# Nanobody design against UPF0250 protein MCA0107

The target is UPF0250 protein MCA0107 from Methylococcus.

Target sequence: MSLDALLEFPCEFPIKVFGPAEGDFAASVEAAVRLAAPELEELGVAVRASGGGRFVAVTVTFIASSQAQIEAIYQRIGTLPGVLMVL

Starting nanobody, numbered sequentially along the chain: QVQLVETGGGLVQAGGSLRLSCATSGFSVSSYPSGWYRQAPGKERELVASINRIGFPLYADSVKGRFTISRDNAKNTISLEMNSLKPDDTAVYYCNIFDIDKEEPDNWGQGTQVTVSS

Predicted complex (target, then binder):
Amino acid sequence: MSLDALLEFPCEFPIKVFGPAEGDFAASVEAAVRLAAPELEELGVAVRASGGGRFVAVTVTFIASSQAQIEAIYQRIGTLPGVLMVL
Amino acid sequence: QVQLVETGGGLVQAGGSLRLSCATSGFSVSSYPSGWYRQAPGKERELVASINRIGFPLYADSVKGRFTISRDNAKNTISLEMNSLKPDDTAVYYCNIFDIDKEEPDNWGQGTQVTVSS
């Protein structure tokens, strides 16, 4: 599915990532976003326990400039060790 | 009752191909993010490929360019096409869905063994 057909850029875009509750996972997600999109000026990072309490949910929120930028961020996050699912 | 059954594994030579299939019942596969995971002996289960509700696929770096995940809503199946297989791909492969309300994977099935010989 093409995100360009669904979104008008620039737009605020959230990505939610579930993974292990260890303390470095959230930092790894933030680092992955920064590497995939070094042009981002602002990056919101929120961390909480998952609904079942066994994992953490990391939400990164940014101003997306293109579908290609979003896809690069998703794909970089997807390569992180311990990723359970990316929404 | 939600049920996921993996099939399609087997023994294959390096460089070969396999297609794994995940038959799902008790839910609509289009309603959940889903994925394929694998576990080699002595290692933790890792996400190999996933597809979210809008159909966007993601791949682990070790399989990118070689594996393709797909979802067939009419057949209620999730598939993993595996090409250019390497001995390091040897593992038990599991499919699962991500329960959005509980925010965790559903119950794991038995999986399907993939063995890649050199």

All structures and binding outcomes here are computed predictions, with no experiment behind them.

## Trial 1: Ile54 to Leu

When introduced into this binder, Ile54 to Leu improves predicted binding. In CDR2, Ile54 rests against target Leu3, whereas Leu54 only grazes it. The side chain stays hydrophobic and its branch moves farther from the backbone, but the lighter contact does not explain the gain. Leu54 is carried forward.

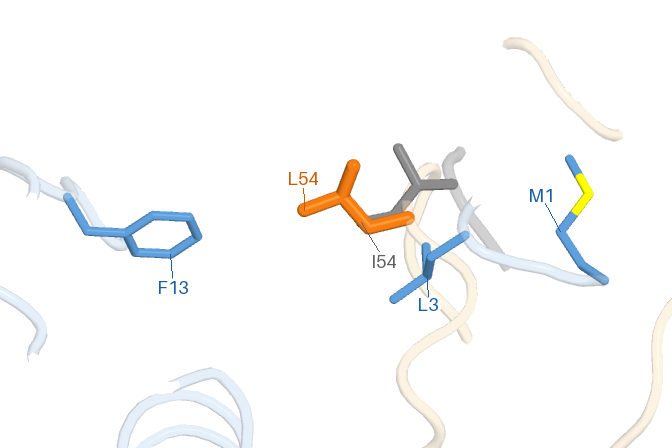
Ile54 to Leu near target Met1, Leu3 and Phe13, with the old side chain gray, the new one orange and target residues blue. Dashes in these pictures mark polar contacts in a single prediction; a bond that most other predictions lack is treated as absent in the text.

## Trial 2: Phe98 to Ile

The sequence containing Phe98 to Ile is predicted to bind far more loosely than the running best. Phe98, in CDR3, lies on a hydrophobic patch formed by target Phe18, Leu84 and Met85. With isoleucine, the binder cannot be placed reliably on the target. A shorter, branched side chain probably cannot cover the patch as the flat ring does. Phe98 stays.

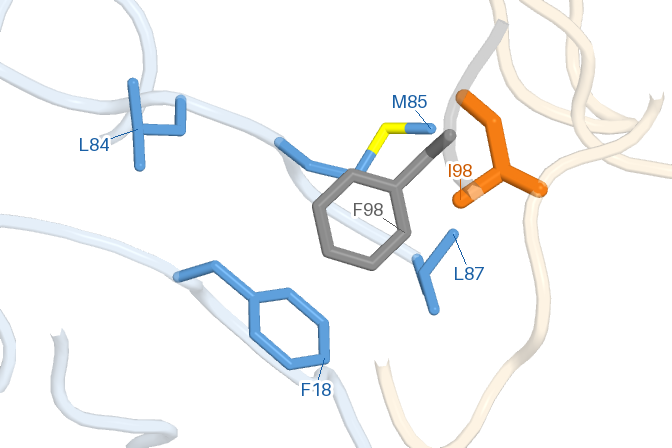
Phe98 to Ile, with target Phe18, Leu84, Met85 and Leu87.

## Trial 3: Glu103 to Ile

The prediction places Glu103 to Ile far below the running best. This CDR3 glutamate contacts target Phe18, forms a salt bridge with Arg48 and hydrogen-bonds to the Gly51 backbone. Isoleucine meets target Phe18, Ser50 and Phe55 but makes neither polar interaction.

Binder Asn52 gains contact with target Leu87, while binder Asp61 leaves target Thr79, and binder Phe98 and Pro105 both leave target Leu84. Nonpolar contact appears a poor substitute for the charged anchor, which may also position the loop. Glu103 stays.

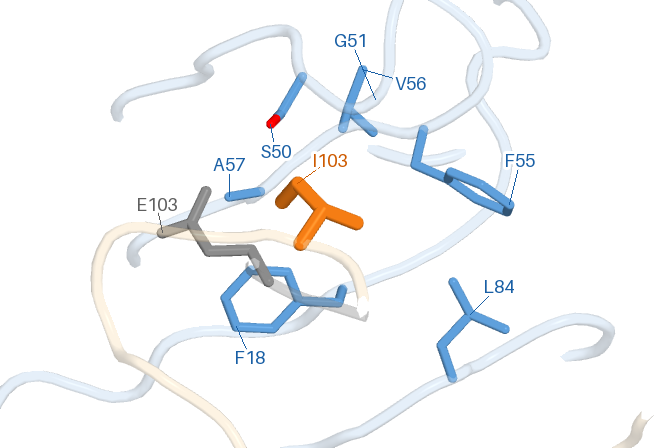
Glu103 to Ile among target residues including Phe18, Ser50, Gly51 and Phe55.

## Trial 4: Leu58 to Ser

With Leu58 to Ser on the binder, predicted affinity increases relative to the running best. The CDR2 leucine sits against target Tyr74 and Val86; serine instead hydrogen-bonds to the Tyr74 backbone. Binder Leu47, Leu54 and Phe56 gain contacts with target Val83, Leu3 and Gln67, respectively, although binder Glu103 loses its bond to target Gly51. The smaller side chain may let its neighbours settle against the target. Ser58 is carried forward.

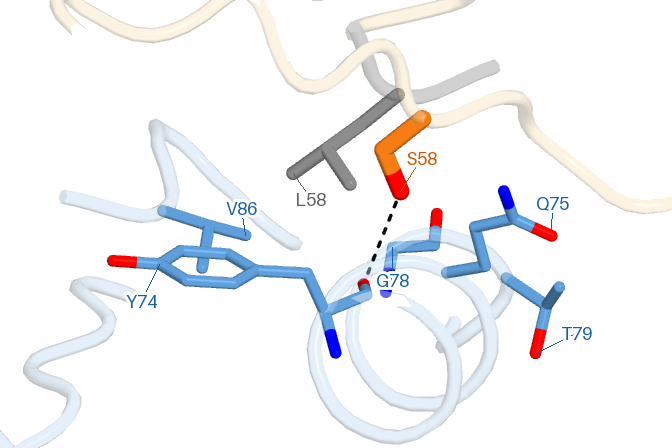
Leu58 to Ser, with target Tyr74, Gln75, Gly78, Thr79 and Val86.

## Trial 5: Leu54 to Pro

Introducing Leu54 to Pro severely impairs predicted binding. Leu54 now leans on target Leu3, while proline only brushes target Met1. Binder Glu103 also switches a hydrogen bond from target Ser50 to the Gly51 backbone. Proline has less reach than leucine or isoleucine and restricts the backbone, so it may distort the CDR2 turn. Leu54 stays.

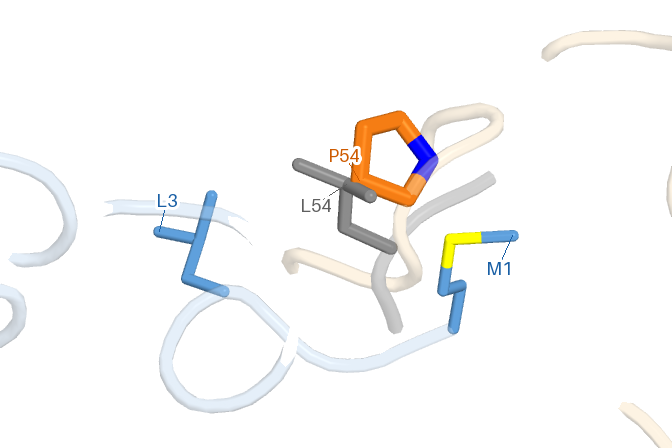
Leu54 to Pro beside target Met1 and Leu3.

## Trial 6: Phe98 to Glu

The sequence containing Phe98 to Glu is expected to bind much more loosely than the running best. The ring covers target Phe18, Leu84, Met85 and Leu87. Glutamate keeps only Leu87 and forms a salt bridge with target Lys16, with the binder in a different pose. The new ion pair apparently cannot make up for leaving the hydrophobic patch. The change is dropped.

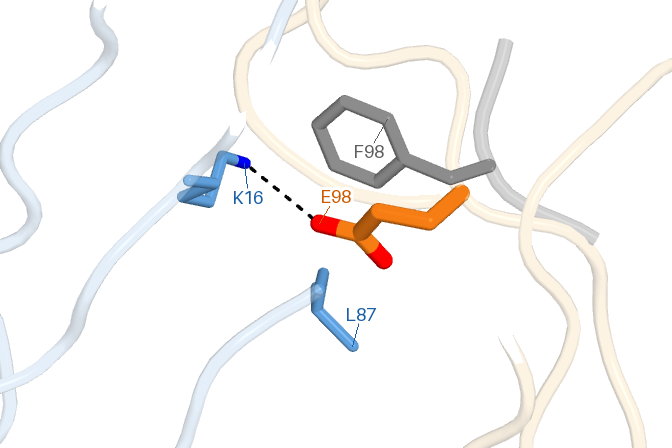
Phe98 to Glu near target Lys16 and Leu87, with the old binder laid onto the new pose.

## Trial 7: Phe98 to Ile

Phe98 to Ile, now in a binder carrying Ser58, is predicted to fall far below the running best. Phenylalanine contacts target Phe18, Leu84, Met85 and Leu87, but the isoleucine variant again yields no dependable model of the complex. The improvement in CDR2 does not seem to reduce the need for the ring, and Phe98 stays.

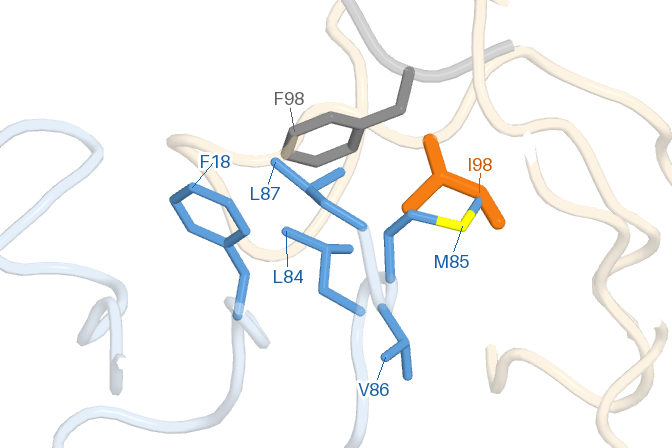
Phe98 to Ile laid onto the earlier design's pose, with target Phe18, Leu84, Met85, Val86 and Leu87.

## Trial 8: Asn52 to Thr

With Asn52 to Thr, computed affinity rises above that of the running best. In CDR2, asparagine only skims target Tyr74, Val86 and Leu87, whereas threonine fits against Tyr74 and Leu87. Its methyl group plausibly suits these largely nonpolar side chains better than an amide does.

Binder Tyr59 gains contact with target Gln75. Binder Leu54 leaves target Leu3, and binder Ser58 loses its bond to target Tyr74, suggesting that neither interaction is essential. Thr52 is carried forward.

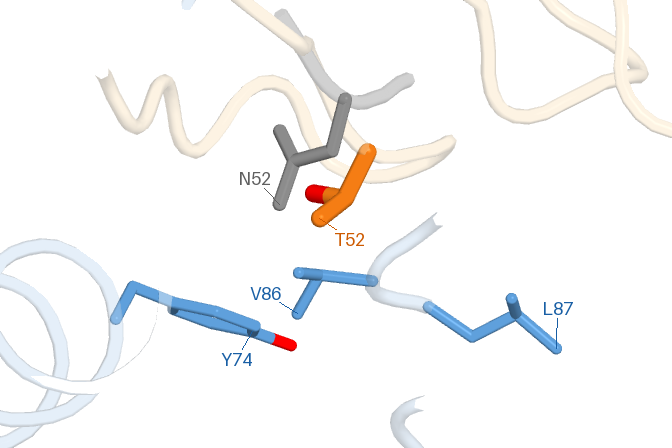
Asn52 to Thr, with target Tyr74, Val86 and Leu87.

## Trial 9: Ser30 to Arg

In this binder, Ser30 to Arg has essentially no effect on predicted binding. Ser30, in CDR1, has no consistent target contact, and arginine just reaches target Asp4. Binder Tyr37 gains contact with target Met85, while the backbone of binder Pro57 loses its hydrogen bond to target Gln75. A glancing approach between opposite charges seems to add little. Ser30 stays.

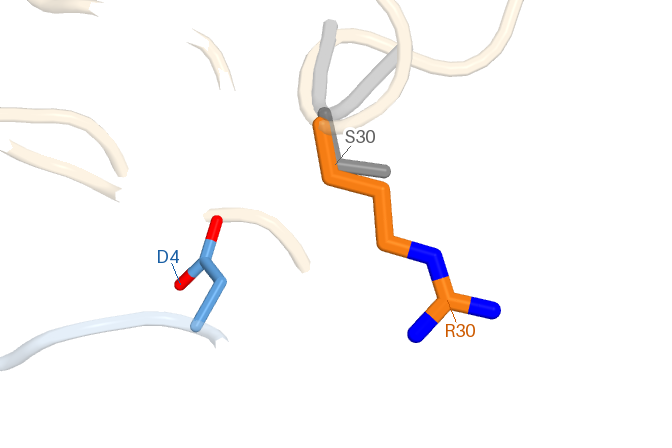
Ser30 to Arg near target Asp4.

## Trial 10: Phe98 to Leu

The sequence containing Phe98 to Leu is modelled as binding far more loosely than the running best. Leucine retains target Leu87 but loses Phe18, Leu84 and Met85, and the pose shifts. Binder Leu54 reaches target Ile70, and binder Ser58 meets target Met85 and hydrogen-bonds to the Val86 backbone.

However, binder Pro33 and Leu47 lose target Met85 and Val83, respectively, and binder Tyr37 loses its bond to the target Leu84 backbone. Hydrophobicity alone appears insufficient here. Phe98 stays.

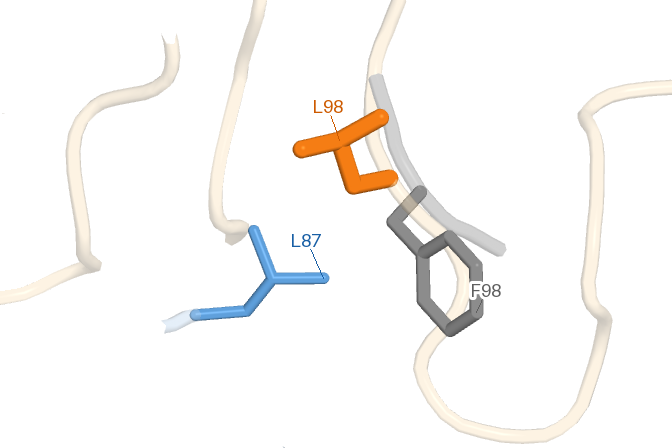
Phe98 to Leu beside target Leu87, with the old binder laid onto the new pose.

## Trial 11: Pro33 to Lys

The prediction puts Pro33 to Lys far below the running best. Pro33, in CDR1, nestles against target Met85 and Leu87; with lysine, no trustworthy binding arrangement emerges. A long, charged side chain probably fits poorly where a compact ring meets nonpolar surface, and the loop may also lose rigidity. Pro33 stays.

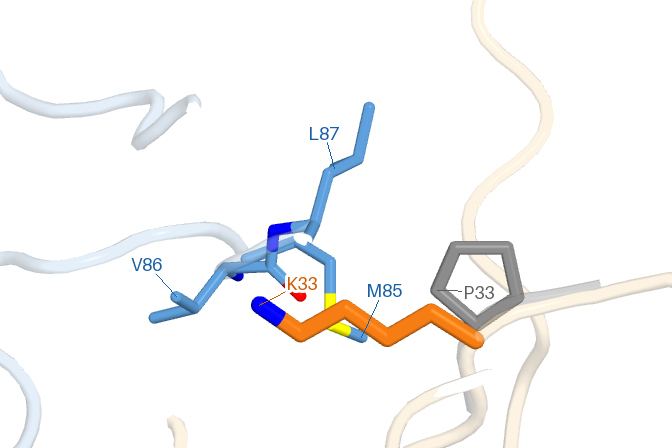
Pro33 to Lys laid onto the earlier design's pose, with target Met85, Val86 and Leu87.

## Trial 12: Ser50 to Met

With Ser50 to Met on the binder, predicted affinity drops sharply relative to the running best. This CDR2 serine contacts target Met85, and methionine adds Val86. New hydrogen bonds link binder Ser58 and the Tyr59 backbone to target Gln75, and the binder Glu103 backbone to target Ser50.

In exchange, binder Leu47 and Thr52 lose target Met85 and Leu87, respectively, and binder Pro57 loses its bond to target Gln75. The extra bulk may push neighbouring residues off the target strand. The serine stays.

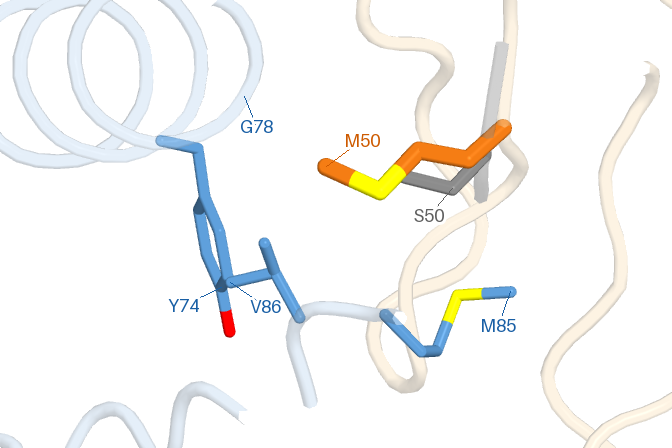
Binder Ser50 to Met, with target Tyr74, Gly78, Met85 and Val86.

## Trial 13: Phe98 to Trp

When introduced into the running best, Phe98 to Trp impairs predicted binding. Tryptophan keeps target Met85 and Leu87 but loses Phe18 and Leu84. Binder Glu103 gains contact with target Ser50 and a bond to the Gly51 backbone, and binder Glu104 meets target Phe55. Meanwhile, binder Leu47 and Ser50 leave target Met85, and binder Pro57 loses its bond to target Gln75.

Keeping an aromatic ring may explain why the setback is milder than with isoleucine, leucine or glutamate, but tryptophan seems too large. Phe98 stays.

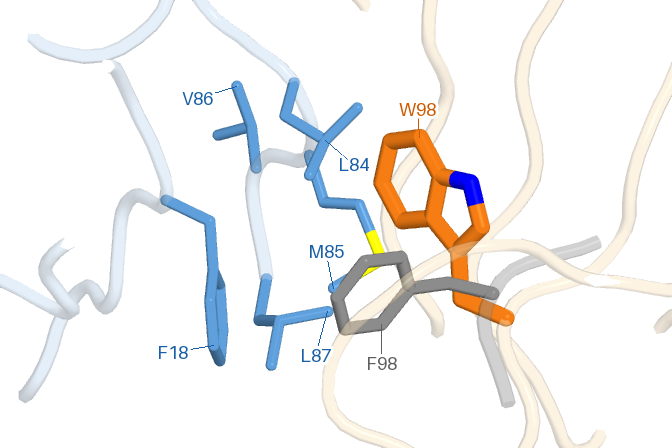
Phe98 to Trp, with target Phe18, Leu84, Met85, Val86 and Leu87.

## Trial 14: Asp106 to Ala

The sequence containing Asp106 to Ala is predicted to bind about as tightly as the running best. Neither side chain at this CDR3 position makes lasting contact with the target. Binder Glu104 loses its salt bridge to target Arg54, which suggests that this pair contributes little. Asp106 stays.

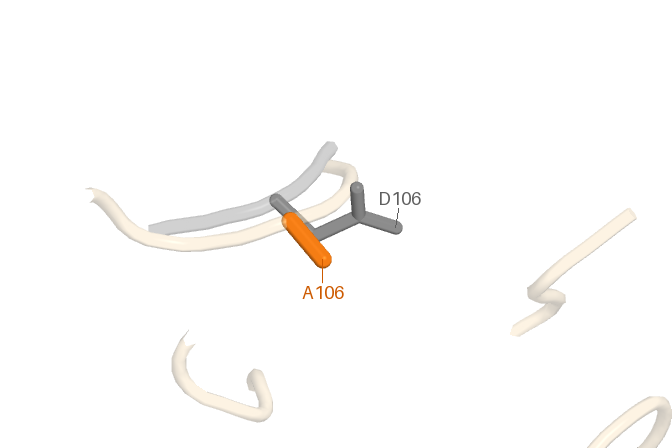
Asp106 to Ala, with no target residue close enough to be drawn.

## Trial 15: Tyr59 to Asp

Tyr59 to Asp ranks below the running best in predicted binding. The CDR2 tyrosine lies against target Gln75, whereas aspartate hydrogen-bonds to it through both backbone and side chain. Binder Ser58 gains contact with the same glutamine, and binder Pro57 loses its bond to it. The new bonds must compete with water and may be worth less than the ring contact and the displaced bond. Tyr59 stays.

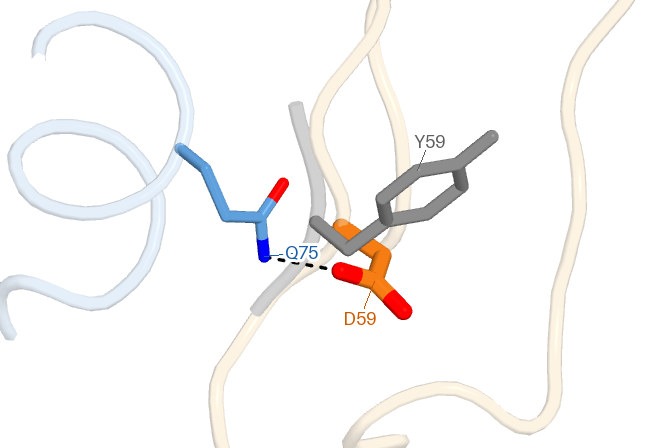
Tyr59 to Asp beside target Gln75.

## Trial 16: Ser58 to Thr

With Ser58 to Thr, predicted affinity roughly matches the running best. Serine now makes only faint contact with target Tyr74, Gln75, Gly78 and Val86. Threonine sits more firmly against Tyr74 and Val86, but binder Tyr59 loses its contact with target Gln75. The gain and loss may cancel. Ser58 stays.

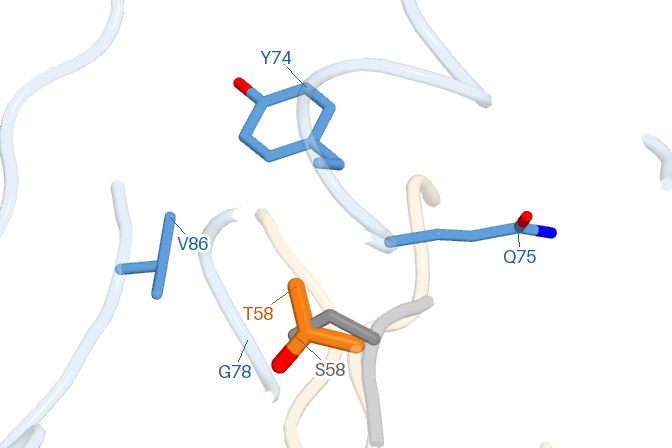
Ser58 to Thr, with target Tyr74, Gln75, Gly78 and Val86.

## The overall best

The best design combines Ile54 to Leu, Leu58 to Ser and Asn52 to Thr, all in CDR2. Its predicted binding is far better than that of the start, and its interface is modelled with confidence.

Final sequence: QVQLVETGGGLVQAGGSLRLSCATSGFSVSSYPSGWYRQAPGKERELVASITRLGFPSYADSVKGRFTISRDNAKNTISLEMNSLKPDDTAVYYCNIFDIDKEEPDNWGQGTQVTVSS

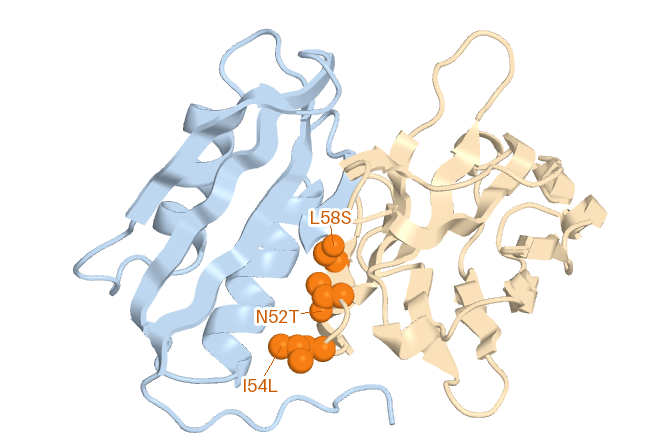
The whole final complex, with the target pale blue, the binder pale orange and the side chains that differ from the start as orange spheres.

## What this target wants from a binder

The predictions favor a close hydrophobic fit over target Phe18, Leu84, Met85 and Leu87. Binder Phe98 is central and outperforms every replacement tried, supported by compact Pro33 and small Ser50. Beside this patch, they favor glutamate at binder position 103, paired with target Arg48.

In the binder's CDR2, they favor threonine at 52 against target Tyr74 and Leu87, leucine at 54 (finally resting on target Phe13), serine or threonine at 58, and tyrosine at 59 against target Gln75. Binder Phe56, Pro57 and Asp61 also engage the target's helical face, while binder Tyr37, Leu47 and Pro105 meet target residues 83 to 85, though no trial tests these positions.

The predictions argue against charge or altered size at binder positions 33 and 98, bulk at 50, proline at 54, aspartate at 59 and a nonpolar replacement at 103. The changes tried at peripheral positions 30 and 106 make little difference. Overall, they favor modest CDR2 adjustments that preserve the fit over the hydrophobic patch.